# Fitting a nanobody to a Rhodoferax nucleotidyltransferase domain

How do you hold on to a surface where carboxylates, amides and hydrocarbon lie side by side? Each polar group you cover gives up water and needs a new partner, while each greasy patch needs a side chain of matching shape. That is the problem posed by our target, a nucleotidyltransferase domain-containing protein from Rhodoferax. Every structure and outcome here comes from computational prediction, and none from an assay.

Here is the target: MKYGLPDHTVNQICAVLAQYPQVERAVLYGSRAKGNFKPGSDIDLTLHGLDLTQKLCNSIAEALDDLLLPYSIDLSVFAKLHHPELEAHIQRVGMVFFERDGRDL

And here is our starting nanobody: EVQLVESGGGLVEAGGSLRLSCVASGLRISIANMAWFRQVPGQEREFVSHIRRRDGSTYYADSVKGRFTISRDNAKNAMYLQMNELKPDDTAVYYCAASYALYGPPGDADSYLFWGQGTQVTVSS

A model of the two together, with the target as the first chain:
Amino acid sequence: MKYGLPDHTVNQICAVLAQYPQVERAVLYGSRAKGNFKPGSDIDLTLHGLDLTQKLCNSIAEALDDLLLPYSIDLSVFAKLHHPELEAHIQRVGMVFFERDGRDL
Amino acid sequence: EVQLVESGGGLVEAGGSLRLSCVASGLRISIANMAWFRQVPGQEREFVSHIRRRDGSTYYADSVKGRFTISRDNAKNAMYLQMNELKPDDTAVYYCAASYALYGPPGDADSYLFWGQGTQVTVSS
Repeated sequence: MKYGLPDHTVNQICAVLAQYPQVERAVLYGSRAKGNFKPGSDIDLTLHGLDLTQKLCNSIAEALDDLLLPYSIDLSVFAKLHHPELEAHIQRVGMVFFERDGRDL
Repeated sequence: EVQLVESGGGLVEAGGSLRLSCVASGLRISIANMAWFRQVPGQEREFVSHIRRRDGSTYYADSVKGRFTISRDNAKNAMYLQMNELKPDDTAVYYCAASYALYGPPGDADSYLFWGQGTQVTVSS
């Protein structure tokens, strides 16, 4: 169990994210990062990366939905949030959910 | 290919009502972020209303709050905008917009990937 999610659920989501080299990191925020979630709480993820285009992000969202998990995944791009209070929340309580191996960067 | 087709626009007297429809194909609205925007010629598109993909939470621009209601029908793969107490200032082309992932704030037109052709709403005084 991580973030109130089964380990296989976390692994399935990370396996999808790993298929997209443009995704350098995904940060979990919201109730699951704060620890005040309910069983049906959303999975709020924000992506970091240099070439995260709109079409790519929509493709990733569709691939995550195709997993047919019993959770809603809210996907965003951190650099495009344009919401200072949300950005501050993510910086304060955000937890790294997925990070591409940075060795040899 | 994703298509969004708006309908239901027309001419109406001030104080009247209209219901706009947006029928989607190639996109599952049950898992999409959906929005209505409107545009007066020579101006940027203005946010009207948004329905959030996962929980169906609704948001409205202050200028339409209490008068307009956004909804969706997952079985028909359609989104609606019920517009009551219409004012001349509501005259615009109304656009349906959608994305699986928002590429920015829900009130920004640039956050949405897919767009319809628009339907004209004209409110006479």

We number each chain sequentially, without an antibody scheme. The nanobody's CDR1 meets the target's helical D65 and D66, CDR2 brings arginines to a cluster of aspartates, and CDR3 lies between the helix carrying Q54 and N58 and a neighbouring strand. Each trial mutates the working design, meaning the best nanobody so far, and is compared with it.

## 1. G104W

We begin in CDR3 with G104W, and predicted affinity falls steeply. The glycine only brushes target K80, and with tryptophan there is no reliable model of the complex. Glycine takes little room and allows unusual backbone angles, so a large side chain may crowd the site or distort the loop. We keep the starting design.

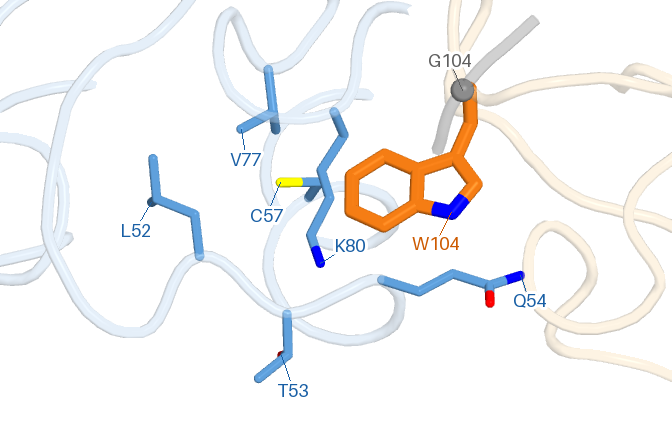
G104W near target V77 and K80, with the old side chain gray, the new one orange and target residues blue. The close-ups each come from a single predicted structure, whose polar contacts are dashed; the text goes by what most predictions agree on, which may be fewer bonds.

## 2. Y100I/L113F

Next comes Y100I/L113F, both in CDR3, and it ranks far worse. In the working design, Y100 rests against target E62 and hydrogen-bonds through its backbone to target N58, while L113 covers the target's Q54 and N58. The variant cannot be placed with confidence. Losing the tyrosine's flat face could matter, but we cannot separate the two mutations, and we keep neither.

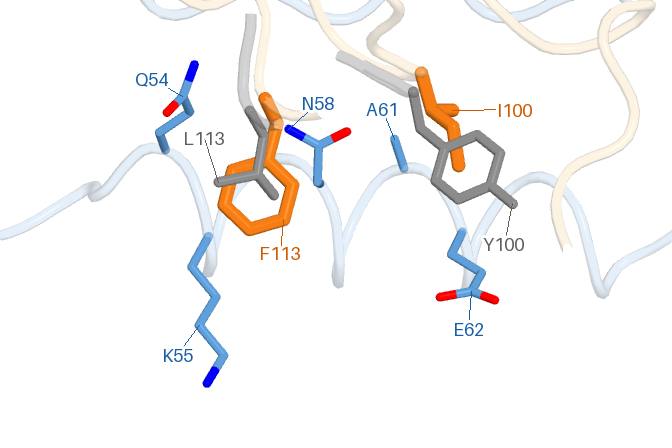
Y100I/L113F with target Q54, N58 and E62.

## 3. A101T/L113F

With A101T/L113F, predicted affinity drops sharply, so we discard the pair. Binder A101 in CDR3 touches target C57, and its backbone hydrogen-bonds to target N58. The variant has no dependable binding geometry. Perhaps threonine's hydroxyl finds no partner in this fairly nonpolar spot, although the accompanying change at 113 leaves the cause open.

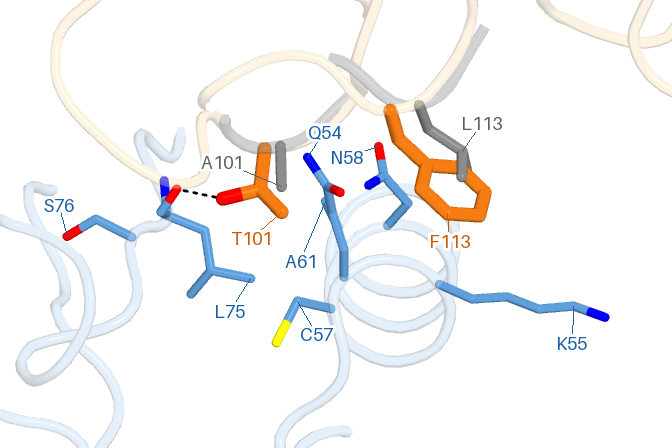
A101T/L113F with target Q54, C57, N58 and L75.

## 4. S99G/S111G

S99G/S111G puts two glycines into CDR3 and ranks much worse. Binder S99 only grazes the target's Q54 and N58, and S111 makes a backbone hydrogen bond to Q54. Glycine could still make that bond, yet no convincing complex emerges. A looser loop may be harder to hold in shape. Both serines stay.

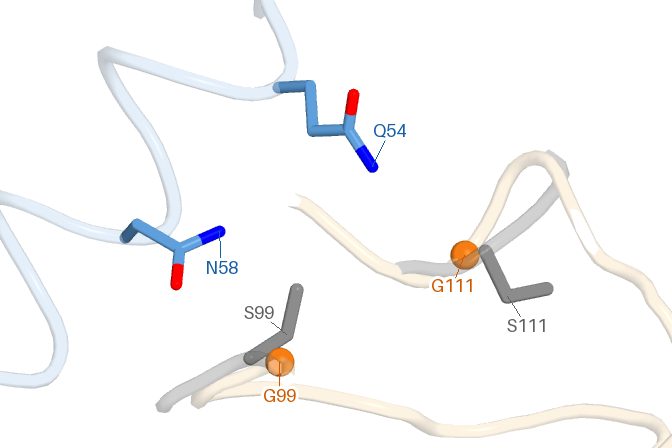
S99G/S111G laid onto the earlier design's pose, with target Q54 and N58.

## 5. R52S/S111K

Now take R52S/S111K. Predicted affinity falls a long way, and we set it aside. In CDR2, R52 forms salt bridges with the target's D42 and D74, and serine has neither the charge nor the reach to replace it. Lysine meanwhile adds bulk where the binder's backbone meets target Q54. Either could explain why the variant's placement is uncertain.

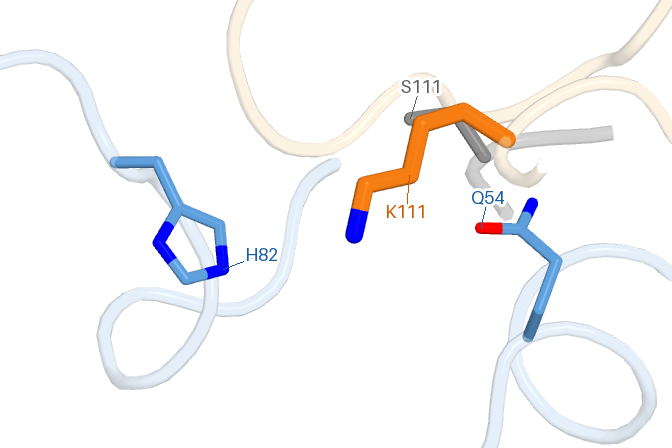
S111K with target Q54 and H82.

## 6. S111P/L113I

The CDR3 pair S111P/L113I ranks far below the working design and is dropped. Proline removes the backbone NH and restricts the chain just where binder S111 bonds to target Q54. Isoleucine moves the branch point of the side chain lying over the target's Q54 and N58. Either might disturb the fit, but we have no trustworthy pose to inspect.

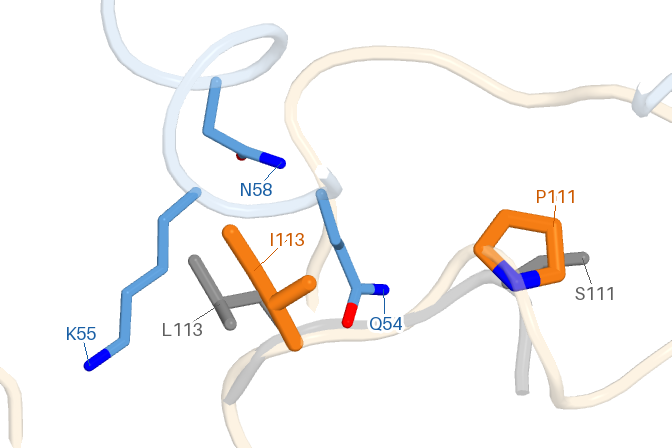
S111P/L113I laid onto the earlier design's pose, with target Q54, K55 and N58.

## 7. R54S/S99T

We try R54S/S99T, and predicted affinity rises. In CDR2, R54 had salt bridges to the target's D42, D44 and D74. Serine gives these up but hydrogen-bonds to D42 and D74. In CDR3, T99 turns a glancing contact into a hydrogen bond with target N58.

Why might losing salt bridges be acceptable? Binder R52 already supplies positive charge here, and a second long arginine may be costly to immobilize. Threonine may also hold its hydroxyl more steadily than serine. We cannot divide the credit, and both mutations enter the working design.

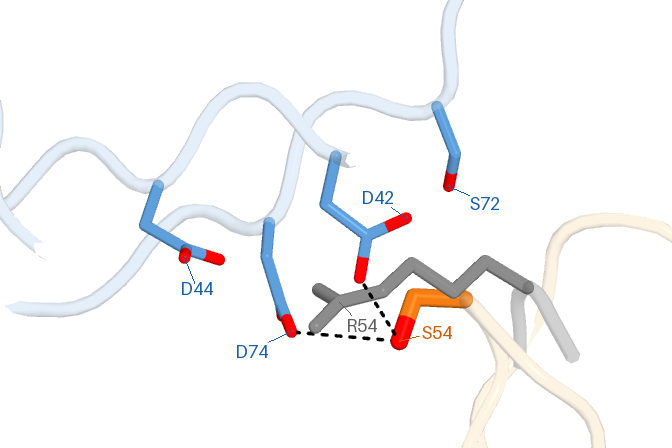
R54S with target D42, D44, S72 and D74.

## 8. S54D/A101W

For S54D/A101W, the ranking is far worse. Aspartate puts a negative charge where binder S54 bonds to the target's D42 and D74, which invites repulsion. Tryptophan asks for much more room than alanine beside target C57. No credible pose remains to distinguish these explanations, and we keep neither mutation.

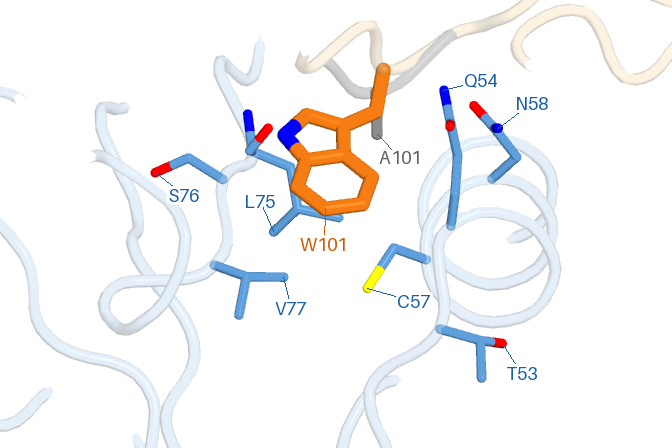
A101W with target C57, N58, L75 and S76.

## 9. G104I

We return to the CDR3 glycine with G104I, and predicted affinity plunges. Its light touch on target K80 gives way to a complex that cannot be modelled reliably. Two differently shaped side chains have now each had this effect alone, suggesting that the loop needs glycine's small size or backbone freedom. G104 stays.

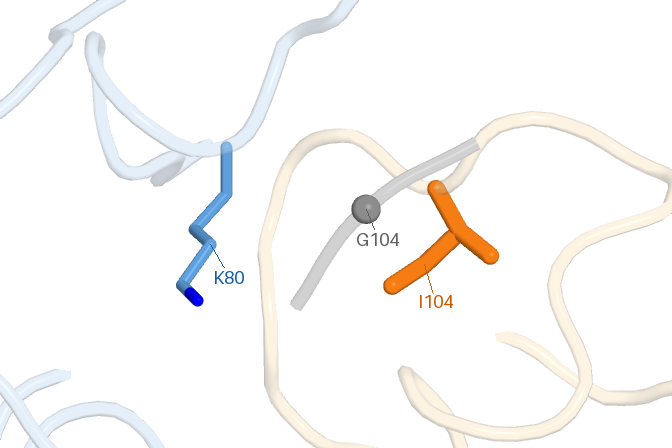
G104I laid onto the earlier design's pose, with target K80.

## 10. R52S/Y103P

R52S/Y103P ranks much worse and goes no further. Binder Y103, in CDR3, nestles among the target's L52, T53, Q54, V77 and K80 and hydrogen-bonds to the L52 backbone. Proline can supply neither that reach nor the hydroxyl. Serine also removes R52's salt bridges, now with target D44 and D74. Either loss could leave the variant without a settled pose.

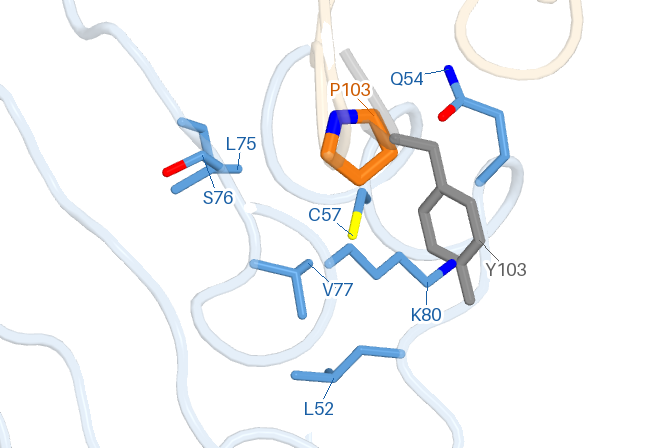
Y103P with target L52, Q54, V77 and K80.

## 11. Y103L/L113N

When we make Y103L/L113N, predicted affinity falls heavily. Leucine is greasy but cannot reproduce tyrosine's hydrogen bond to the target's L52 backbone. Asparagine puts a polar amide where binder L113 covers the target's Q54, K55 and N58. The pose becomes uncertain, plausibly through lost packing at either position, and the working design stands.

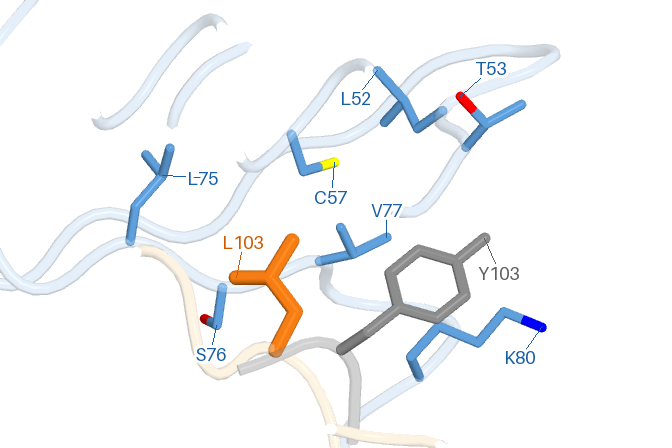
Y103L laid onto the earlier design's pose, with target L52, V77 and K80.

## 12. R28K/R52N

Our next pair, R28K/R52N, ranks worse. In CDR1, R28 only skims target D65 at this stage, and lysine finds no lasting partner. N52 merely grazes target D74, where arginine paired with both D44 and D74, and binder S54 loses its hydrogen bond to target D42. The weakened grip on the aspartates is the likelier cause, though it is not isolated. We keep both arginines.

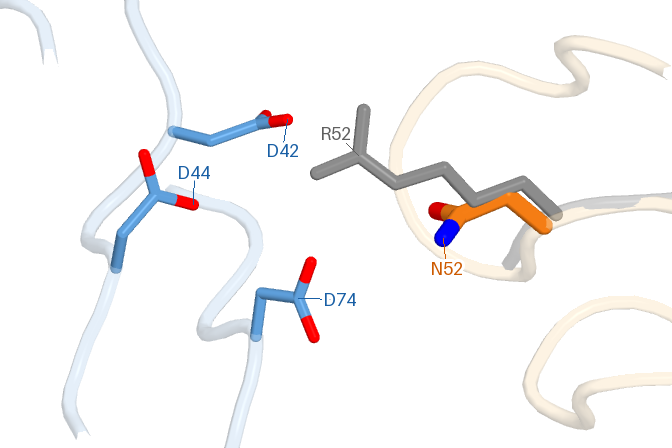
R52N with target D42, D44 and D74.

## 13. S54R/L102F

Predicted affinity falls with S54R/L102F. The restored binder arginine does not recover its salt bridges. It lies against target S72, and serine's hydrogen bonds are gone. In CDR3, F102 turns a faint contact into a backbone hydrogen bond with target L75, and binder Y100 gains packing against target N58. These gains apparently do not cover the cost, so we leave the pair behind.

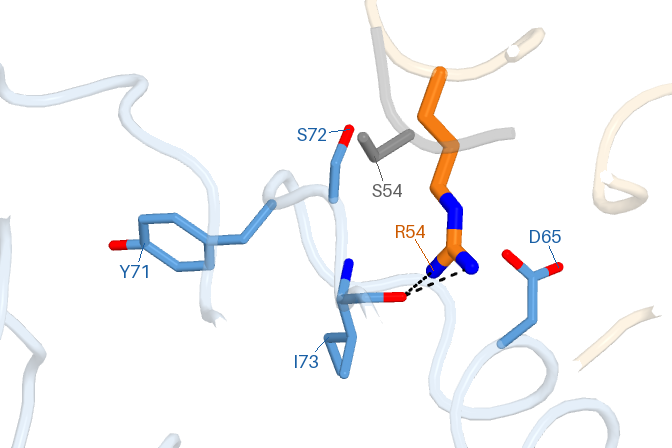
S54R, with the old binder laid onto the new pose, beside target D65, S72 and I73.

## 14. A101V

A101V ranks far better and joins the working design. Alanine's packing reached only target C57, whereas valine also reaches L75 and S76 on the target's strand. Its backbone hydrogen bond shifts from target N58 to Q54.

The rest of the interface adjusts. Binder R28 gains salt bridges to target E62 and D65, while CDR2 loses its salt bridges from R52 to D74 and from R53 to D65, along with the S54 hydrogen bond to D42.

This mutation stands alone, so it earns the credit. Valine probably fills a small hydrophobic hollow between helix and strand. That would fit our paired trials too, since threonine has a similar shape but is polar, and tryptophan is much larger.

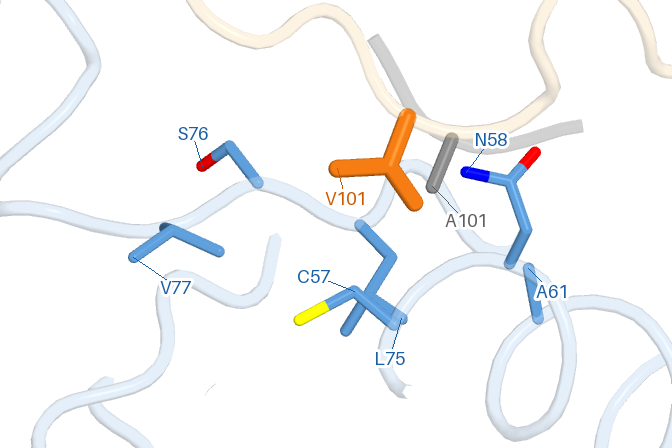
A101V with target C57, L75 and S76.

## 15. R53H/L113F

With R53H/L113F, predicted affinity rises, and we carry both forward. In CDR2, histidine gives up arginine's hydrogen bond to the backbone of target I73 and only brushes I73 and D74. Binder R52, however, regains its salt bridge to D74. F113 lies against the target's Q54 and K55 but leaves N58.

An aromatic face can suit the hydrocarbon stems of glutamine and lysine, though these contacts do not reveal which mutation helps. Phenylalanine is tolerated here, which points suspicion toward its partners in trials 2 and 3, although the background has changed.

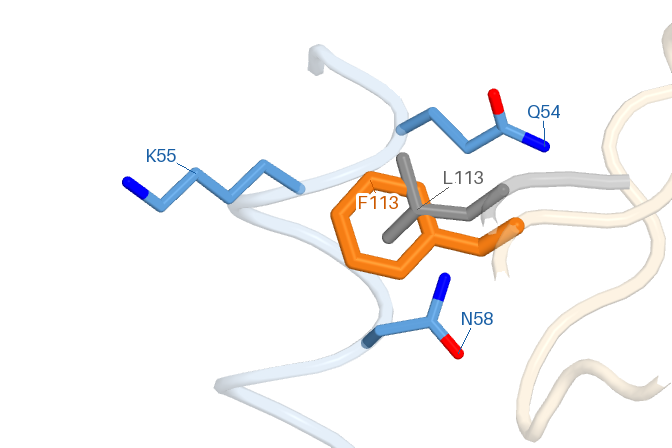
L113F with target Q54, K55 and N58.

## 16. F113W

F113W leaves predicted affinity about the same. Tryptophan covers the same target residues, Q54 and K55, so its larger ring apparently finds nothing more to hold. We retain phenylalanine.

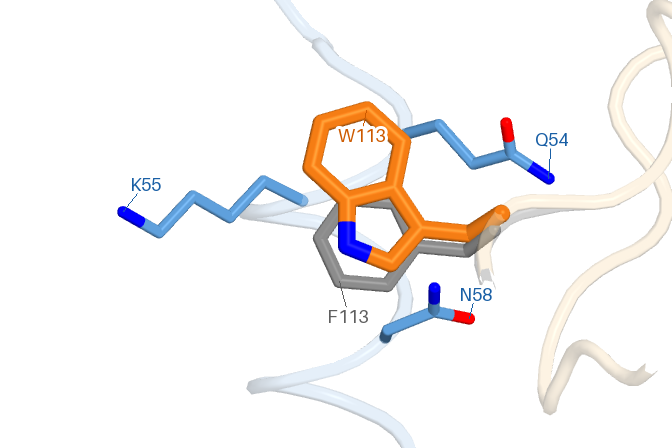
F113W with target Q54, K55 and N58.

## What this target wants

Our best design carries R53H/R54S/S99T/A101V/L113F. It ranks far better than the start, and its interface is predicted with confidence.

Here is its sequence: EVQLVESGGGLVEAGGSLRLSCVASGLRISIANMAWFRQVPGQEREFVSHIRHSDGSTYYADSVKGRFTISRDNAKNAMYLQMNELKPDDTAVYYCAATYVLYGPPGDADSYFFWGQGTQVTVSS

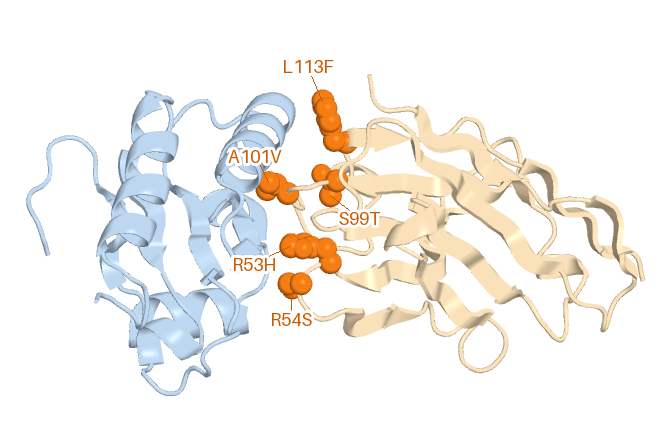
The final complex, with the target pale blue, the binder pale orange and side chains that differ from the start as orange spheres.

The predictions favor an interface carried by CDR3. Give binder position 101 a compact hydrophobic side chain, here valine, against the target's C57, L75 and S76. Keep Y103, whose ring fits among target L52, Q54, V77 and K80 and whose hydroxyl can bond to the L52 backbone. Keep G104, which in the final model pairs its backbone with target K80.

Along the target's helix, the favored design bonds to N58 through T99 and the backbones of Y100 and V101, and to Q54 through the backbone of S111. An aromatic at 113 covers target Q54 and K55, with no predicted gain beyond phenylalanine.

Around the edges, the models favor well-placed arginines: binder R52 for target D74, and binder R28 for target D65 and D66. More positive charge is not automatically better, since the favored design has serine at 54 and histidine at 53.

The clearest thing to avoid is a bulky side chain at 104. On the weaker evidence of paired mutations, the predictions also discourage polar or oversized residues at 101, an acid at 54, and replacing R52, Y100, Y103 or S111.